Substitutions in a minibinder against carbon monoxide dehydrogenase subunit G

A leucine flanked by an arginine and an alanine sits on a helix of the target, carbon monoxide dehydrogenase subunit G from Rhodospirillales, in a stretch that mixes hydrophobic and positively charged side chains. The binder is a helical minibinder of 89 residues.

Target sequence: MDITGTHSVPGPRDRVFAALCDPAVLMRCIPVLEEMERLSATDYAARVRTTLGPMKARFSGRLRLEPEDGAHRYRLFAQGNGGLAGAVKGEALVVLEEADGRTLLTYSLSVALGGAVGRLAVKLVQAKTDRVLAGFFERFAEEITEEIDDPRG

Starting binder sequence: SEFEEAMEYFRKELKKLFKEYKRNGGKVEVSKEFKEEVKKNPKAAEEVALELTDKAVEKIDDEDSEEFQELEFQVGLLAVLLLEVEKEQ

The two are predicted to dock like this:
Amino acid sequence: MDITGTHSVPGPRDRVFAALCDPAVLMRCIPVLEEMERLSATDYAARVRTTLGPMKARFSGRLRLEPEDGAHRYRLFAQGNGGLAGAVKGEALVVLEEADGRTLLTYSLSVALGGAVGRLAVKLVQAKTDRVLAGFFERFAEEITEEIDDPRG
Amino acid sequence: SEFEEAMEYFRKELKKLFKEYKRNGGKVEVSKEFKEEVKKNPKAAEEVALELTDKAVEKIDDEDSEEFQELEFQVGLLAVLLLEVEKEQ
């Protein structure tokens, strides 16, 4: 499954990057993200919980962040396991370009799911991708804007 | 053919199971016969699941509809049972 896109978010590049690396921010922006912990400057542990009708799946995994070209371009590597629901592997390239107080985020995501159930899941996830990403970026923009306009609520 | 007969069996039984699921407040009991048929014809069950997934994709913009809820239930139920078959092999 391959997904690409571009989104404009408020704020300078360094602030956007810091927010993308913050587990607390990501947990507020990604409903299925049950737990996330930063283990080091580059490594994270995460747990995802999702459902499909009567099927419930929980994936646990690791993410590794590898910066390229300084702080404006980086790769993410992820792998996880949901037990009977199968293995997950992912890779992403993210580029951040700053202009006029905003950051243009360009991404390329590649995700692989194993097994027969993985093939079913990929079709449904791919069909929902635009909606899921729009939801993420809407919440993410609110996180950044609230820090700027009203740092205390 | 046996394959096509198994697929029709799954389509019919999944409709009954969704009606029971809705009637019983989100609870359903899958018969031994249905589980055994998935074990006997896992490729037919997978083909029905793919067919239902394609239909769910067509209805993705109407996620709150009963039609989409039925498709999601049927795909999820087949997925659970297919995982059980893989585990026992």
């Amino acid at each position: 499954m391959d997904i690409t896109g571009t989104h404009s978010v408020p704020g300078p590049r360094d602030r956007v990057f810091a927010a993308l690396c913050d587990p607390a921010v990501l947990m507020r922006c990604i409903p299925v993200l049950e737990e996330m912990e930063r283990l080091s400057a580059t490594d994270y542990a995460a747990r995802v919980r999702t459902t499909l009708g009567p099927m419930k799946a929980r994936f646990s995994g690791r993410l590794r962040l590898e910066p390229e070209d300084g702080a404006h371009r980086y790769r993410l590597f992820a792998q996880g396991n949901g037990g009977l629901a199968g293995a997950v592997k992912g890779e992403a390239l993210v580029v951040l370009e700053e202009a006029d107080g905003r950051t243009l985020l360009t991404y390329s995501l590649s995700v692989a799911l194993g097994g027969a159930v993985g093939r079913l899941a990929v079709k449904l996830v791919q069909a929902k991708t635009d909606r899921v990403l729009a939801g993420f970026f809407e919440r993410f923009a609110e996180e950044i804007t609230e820090e700027i306009d009203d740092p205390r609520g | 053919s046996e394959f096509e007969e198994a697929m029709e069996y799954f389509r019919k039984e999944l409709k009954k199971l969704f009606k029971e699921y809705k009637r019983n407040g989100g609870k359903v009991e899958v018969s031994k016969e249905f589980k055994e048929e998935v074990k006997k014809n896992p490729k037919a069950a997978e083909e029905v699941a793919l067919e239902l997934t394609d239909k769910a994709v067509e209805k993705i913009d109407d996620e709150d509809s009963e039609e989409f809820q039925e498709l999601e239930f049927q795909v999820g139920l087949l997925a659970v049972l297919l995982l059980e078959v893989e585990k026992e092999q």

All structures here are modelled, and each effect on binding comes from a calculation on the interface, not from an experiment. Each variant is built from and compared with the parent sequence, meaning the best design up to that point.

The first variant is A49R+D61E+F73Y, which changes the binder's helix 3, the following loop and helix 4. The starting design has no reliable placement on the target, so Ala49, Asp61 and Phe73 have no assignable partners. Predicted affinity for the variant goes down. Its placement is also uncertain, so contacts cannot explain the loss, and the parent sequence stays.

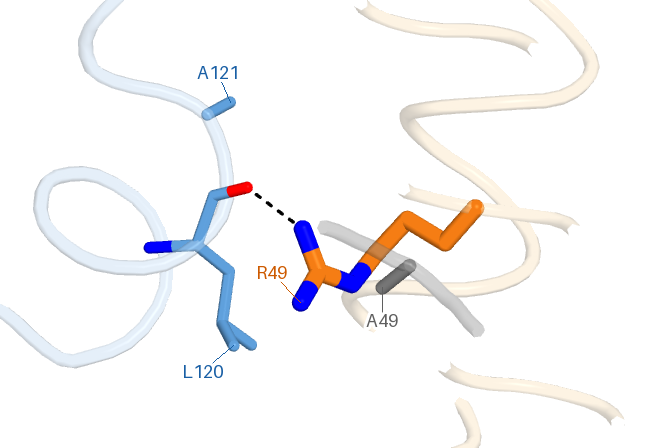
The binder's A49R substitution, with the old side chain in gray, the new one in orange, and target residues Leu120 and Ala121 in blue. These views use one predicted model apiece and draw its polar contacts as dashes; only those that persist from model to model count as bonds in the text.

E37Y+E63D+E72D puts an aromatic ring on binder helix 2 and shortens acidic side chains in the loop and helix 4. None of the original glutamates has a defined target contact. In the modelled complex, this is an affinity-reducing change. No dependable binding geometry emerges to show which substitution is responsible, and all three are dropped.

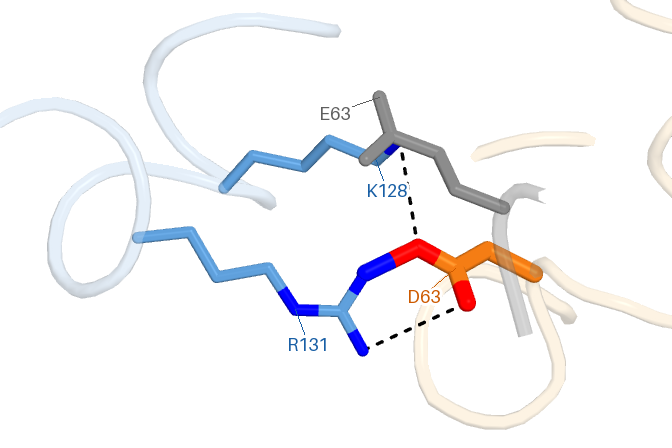
E63D in the binder, shown with target residues Lys128 and Arg131.

V57M replaces a short, branched side chain on binder helix 3, its partners undetermined, with a longer and more flexible one. After V57M, the binder is predicted to hold the target more loosely than the parent sequence does. The complex remains too uncertain to suggest a cause. Val57 stays.

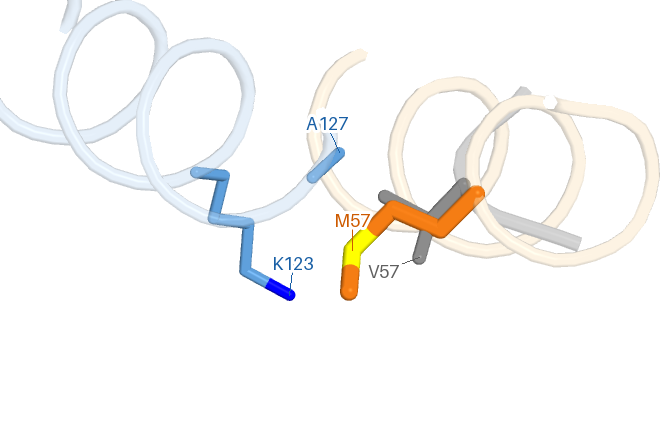
V57M in the binder, shown with target residues Lys123 and Ala127.

E63D+E72V shortens the binder's loop glutamate and exchanges the one on helix 4 for a small hydrophobic residue. Neither has known partners at this stage. Against the parent sequence, the variant likely ties on predicted binding. Since neither design docks convincingly, the tie says little about what these positions need in a formed interface. The parent sequence is kept.

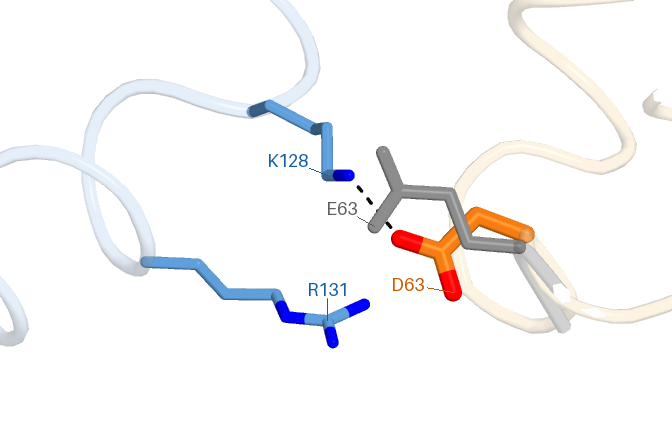
The binder's E63D substitution, with Lys128 and Arg131 of the target.

A56I+I60L+A79Y enlarges two alanines, on binder helices 3 and 4, and moves the branch point of the side chain at position 60. The old residues have no contacts that can be trusted. Predicted affinity falls. The variant has no settled position on the target either, leaving the loss unexplained, and it is set aside.

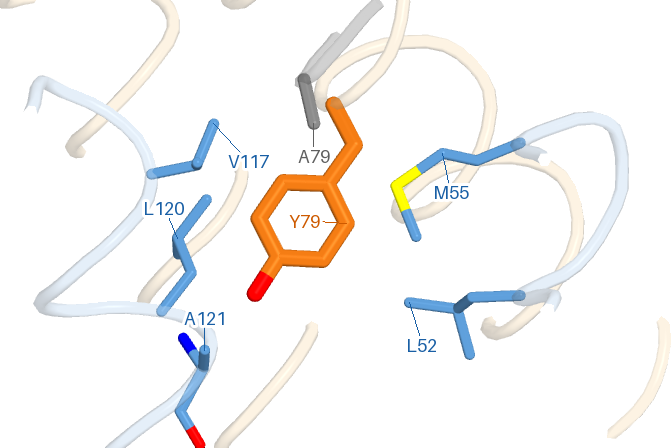
A79Y in the binder, shown with target residues Leu52, Met55, Val117, Leu120 and Ala121.

I60Q puts a polar amide at the end of binder helix 3, in place of an isoleucine whose partners are undefined. For the complex, this is computed to be an affinity-reducing change. Position 60 may prefer a hydrophobic side chain, although there is no reliable docked structure to support that inference. Ile60 stays.

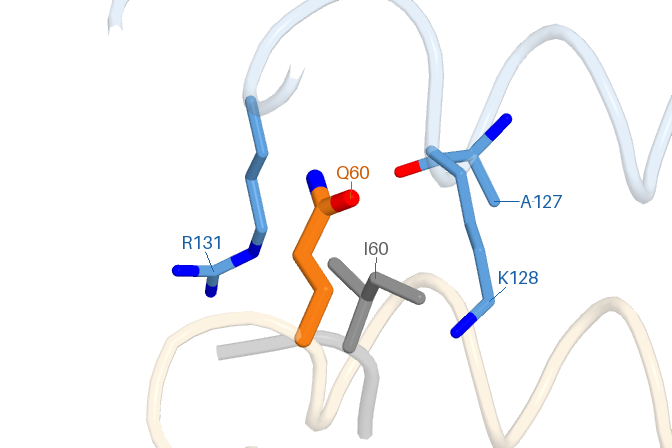
I60Q in the binder, shown with target residues Ala127, Lys128 and Arg131.

L50K puts a long, positively charged side chain on binder helix 3, in place of a leucine with no assignable contacts. After L50K, the binder is predicted to hold the target far more tightly than the parent sequence does, and this variant becomes the parent sequence. The complex now has a well-defined arrangement, with binder Lys50 resting against target Leu120. The hydrocarbon part of lysine can plausibly cover a leucine, but leucine could do the same, so this contact alone does not explain so large a gain.

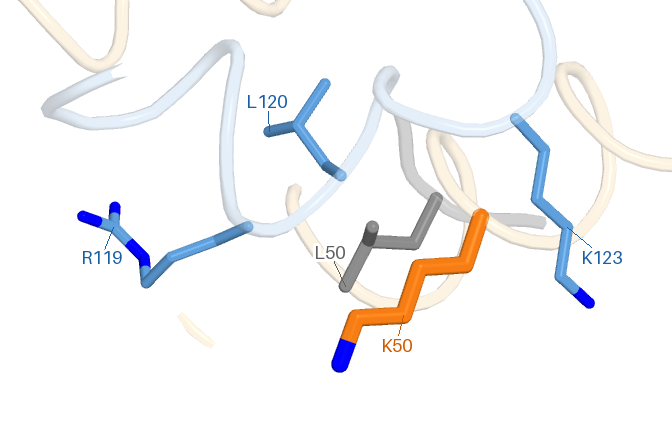
L50K in the binder, shown with target residues Arg119, Leu120 and Lys123.

The next variant is T53L+E63D+E72L. Binder Thr53, on helix 3, hydrogen-bonds to the backbone of target Leu120 and lies against Ala121, Lys123 and Leu124. Binder Glu63 forms a salt bridge with target Arg131, while binder Glu72 bridges to target Lys128 and touches Leu52 and Gly53. Against the parent sequence, the variant likely loses on predicted binding by a wide margin. It no longer docks reliably and is discarded. Removing the threonine hydroxyl and the charge at position 72 could both contribute, as could the shorter reach of Asp63.

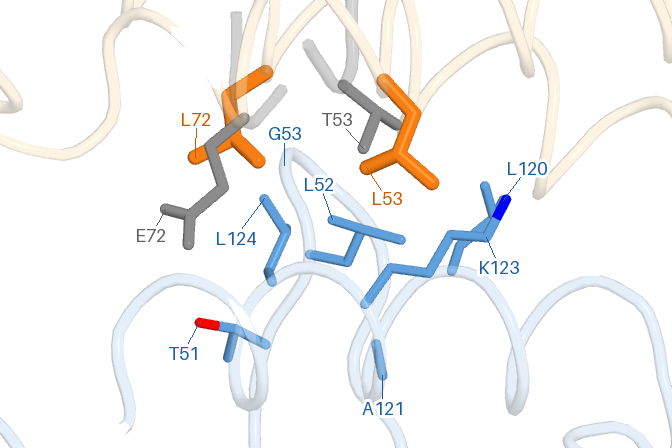
T53L and E72L in the binder, with target residues including Leu52, Gly53, Leu120 and Leu124.

K50L+D61K+L83N restores the original leucine, reverses a loop charge and places an amide on helix 4. In the parent sequence, Lys50 touches target Leu120, Asp61 forms a salt bridge with target Arg131, and Leu83 lies against target Leu84, Gly115 and Ala116. Predicted affinity goes up, and all three substitutions are carried forward.

Binder Asn83 now hydrogen-bonds to the backbone of target Leu84 and Ala116. Binder Leu50 keeps the contact with Leu120, so lysine is not needed there in this background. Binder Lys61 only grazes Arg131, and binder Val80 loses its contact with Leu84. The new hydrogen bonds may outweigh these losses by satisfying backbone groups that leucine cannot, though no variant tests L83N alone.

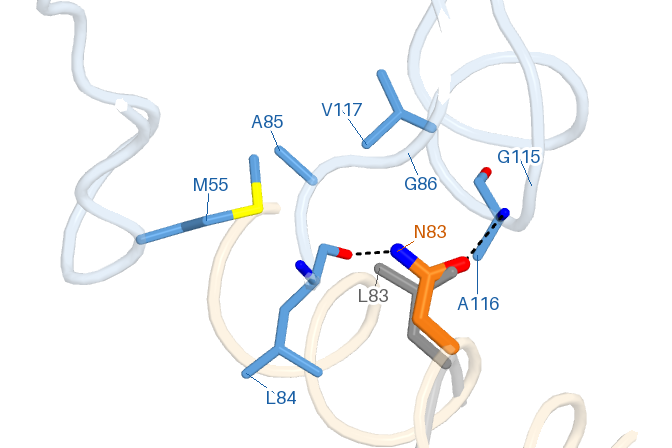
L83N in the binder, with target residues including Leu84, Ala85, Gly115 and Ala116.

A79V+V80M enlarges neighbouring residues on binder helix 4. Ala79 only just reaches target Ala116 and Val117, and Val80 sits against target Met55. In the modelled complex, the pair is an affinity-enhancing change, and it enters the parent sequence. Val79 nestles against target Met55, Ala116 and Val117, while Met80 maintains contact with Met55. Better filling of this hydrophobic patch is a likely reason, although the two substitutions cannot be credited separately.

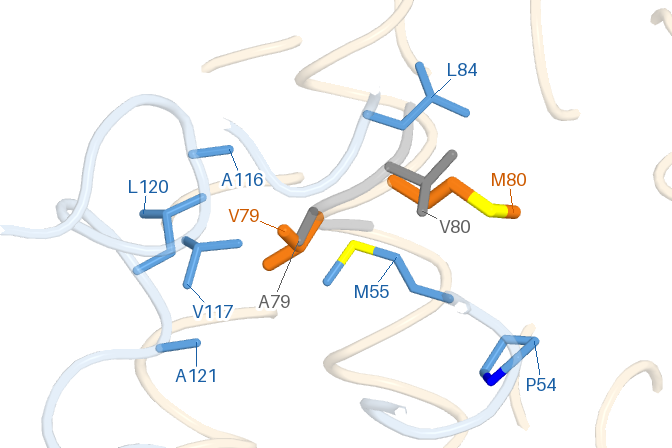
A79V and V80M in the binder, with target residues including Pro54, Met55, Ala116 and Val117.

E46D+A49N+V75K alters binder helices 3 and 4. Glu46 forms a salt bridge with target Arg119, both Glu46 and Ala49 touch target Leu120, and Val75 meets target Leu124. After these substitutions, the binder is expected to hold the target far more loosely than the parent sequence does, and they are not kept.

Asp46 and Asn49 retain the old partners, and Lys75 hydrogen-bonds to the backbone of target Leu120 while touching Ala121 and Leu124. Elsewhere, binder Tyr21 and Val28 reach target Pro54, and binder Val79 reaches Leu52. However, binder Glu63, Phe68 and Glu72 lose their packing against target Arg131, Leu124 and Leu52, respectively. One reading is that burying a charge among hydrophobic residues shifts the interface and costs more than the new contacts return.

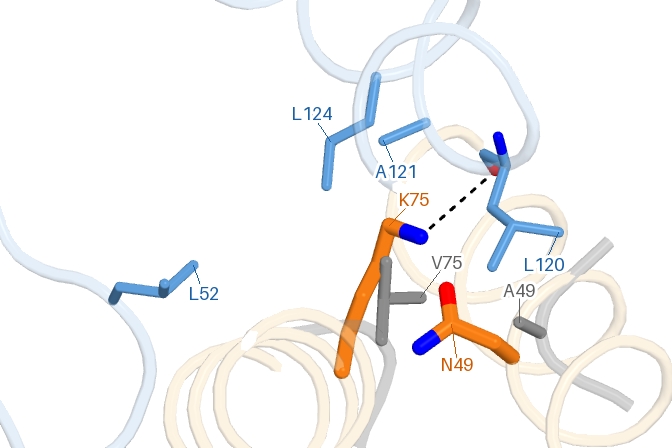
V75K and A49N in the binder, shown with target residues Leu52, Leu120, Ala121 and Leu124.

A56G+E72K+K87R also spans binder helices 3 and 4. Ala56 touches target Leu124, Glu72 pairs with target Lys128 beside Leu52 and Gly53, and Lys87 brushes target Leu84. Against the parent sequence, the variant likely loses heavily on computed binding. Its position on the target becomes uncertain, and it is dropped. Lys72 would put a positive charge opposite Lys128, and glycine may both remove packing and weaken helix 3.

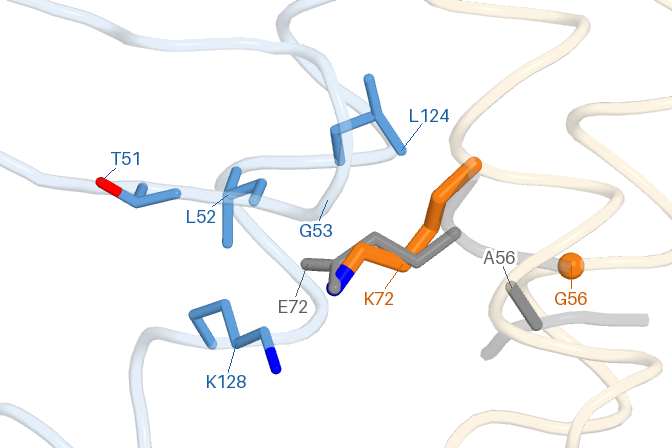
E72K and A56G in the binder, with target residues including Leu52, Gly53, Leu124 and Lys128.

Y21L+E72I replaces Tyr21 on binder helix 1, which has no persistent target contact, and Glu72, the partner of target Lys128, Leu52 and Gly53. Predicted affinity drops sharply, and the parent sequence stays. Leu21 likewise makes no lasting contact, while Ile72 touches target Leu52 and Leu124 but cannot form the salt bridge.

Binder Thr53 loses its hydrogen bond to target Leu120 and its contact with Ala121, and binder Glu46 no longer lies against Leu120. New contacts join binder Thr53, Val57 and Val79 to target Lys123, Ala127 and Leu120, respectively. The pattern suggests that the binder slips along the target helix once the charge pair is gone.

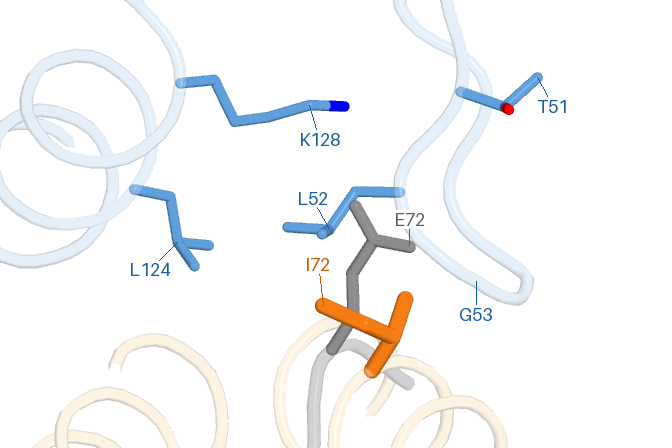
E72I in the binder, shown with target residues Thr51, Leu52, Gly53, Leu124 and Lys128.

E72M exchanges the binder glutamate that meets target Leu52, Gly53 and Lys128 for an uncharged side chain of similar length. For the complex, this is computed to be a strongly affinity-reducing change, and Glu72 stays. The variant cannot be placed on the target with confidence. As a lone substitution, it gives the clearest evidence that the carboxylate matters, probably through its pairing with Lys128. The earlier tie for E63D+E72V is compatible with this, since that background had no defined interface to lose.

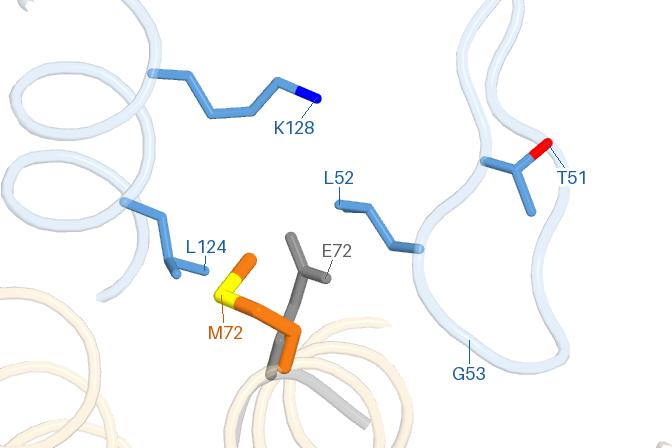
E72M in the binder, shown with target residues Thr51, Leu52, Gly53, Leu124 and Lys128.

T53F+E63I+L77Y adds aromatic rings to binder helices 3 and 4 and removes a loop charge. Thr53 hydrogen-bonds to the backbone of target Leu120 and touches Ala121 and Leu124, Glu63 pairs with target Arg131, and Leu77 rests on target Pro54. After these substitutions, the binder is predicted to hold the target much more loosely than the parent sequence does. No trustworthy docking remains, and the variant is rejected. As with T53L, a larger side chain without a hydroxyl may fit poorly against the target helix, but the accompanying substitutions could share the blame in both cases.

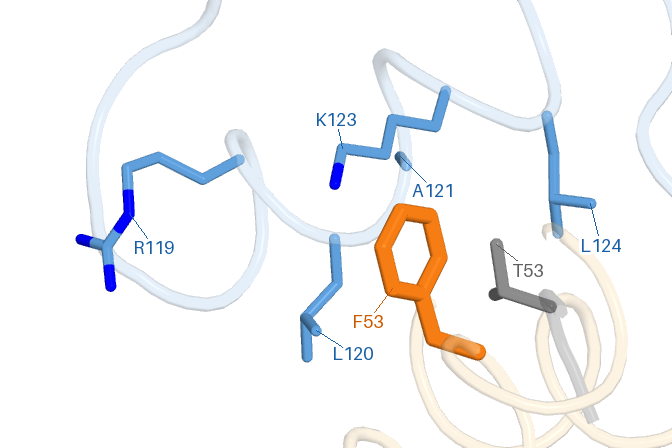
T53F in the binder, shown with target residues Arg119, Leu120, Ala121, Lys123 and Leu124.

The best design overall is the one reached with A79V+V80M. It differs from the start by D61K+A79V+V80M+L83N, position 50 having returned to leucine. Its predicted binding is far better than that of the starting design, and its interface is modelled with confidence.

Final binder sequence: SEFEEAMEYFRKELKKLFKEYKRNGGKVEVSKEFKEEVKKNPKAAEEVALELTDKAVEKIKDEDSEEFQELEFQVGLLVMLLNEVEKEQ

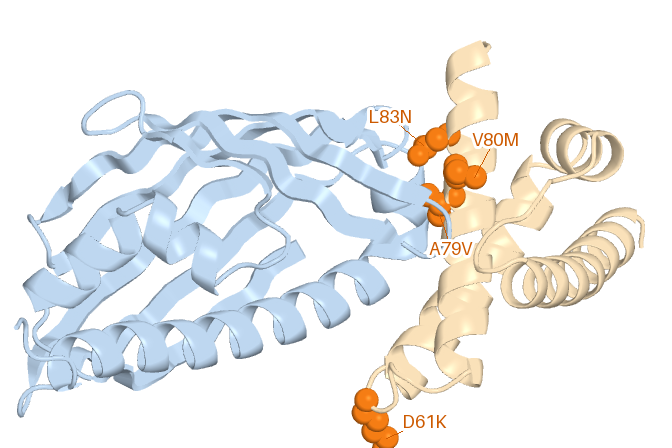
The whole final complex, with the target in pale blue, the binder in pale orange, and side chains that differ from the start as orange spheres.

For this target, the predictions favor a binder whose helices 3 and 4 cover a hydrophobic surface with nonpolar side chains. Binder Ala49 and Leu50 meet target Leu120, and binder Ala56, Val57, Phe68 and Val75 surround target Leu124, with binder Ile60 farther along at Ala127, Lys128 and Arg131. Binder Phe73 and Leu77 cover target Pro54. Valine at 79 and methionine at 80 are favored together at the target's Met55, Ala116 and Val117 patch. Compact polar residues, Thr53 and Asn83, suit the places where the target backbone offers hydrogen bonds.

Around this surface, the favored design sets acidic residues against the target's basic ones: Glu46 and Glu86 with Arg119, Asp54 with Lys123, Glu63 with Arg131, and Glu72 with Lys128. Glu72 has the strongest support, whereas the acid at position 61 can be given up. The predictions argue against neutralizing or reversing the charge at 72. Less directly, since the evidence comes from combined substitutions, they also disfavor bulky hydrophobic residues at 53, glycine at 56 and a positive charge at 75.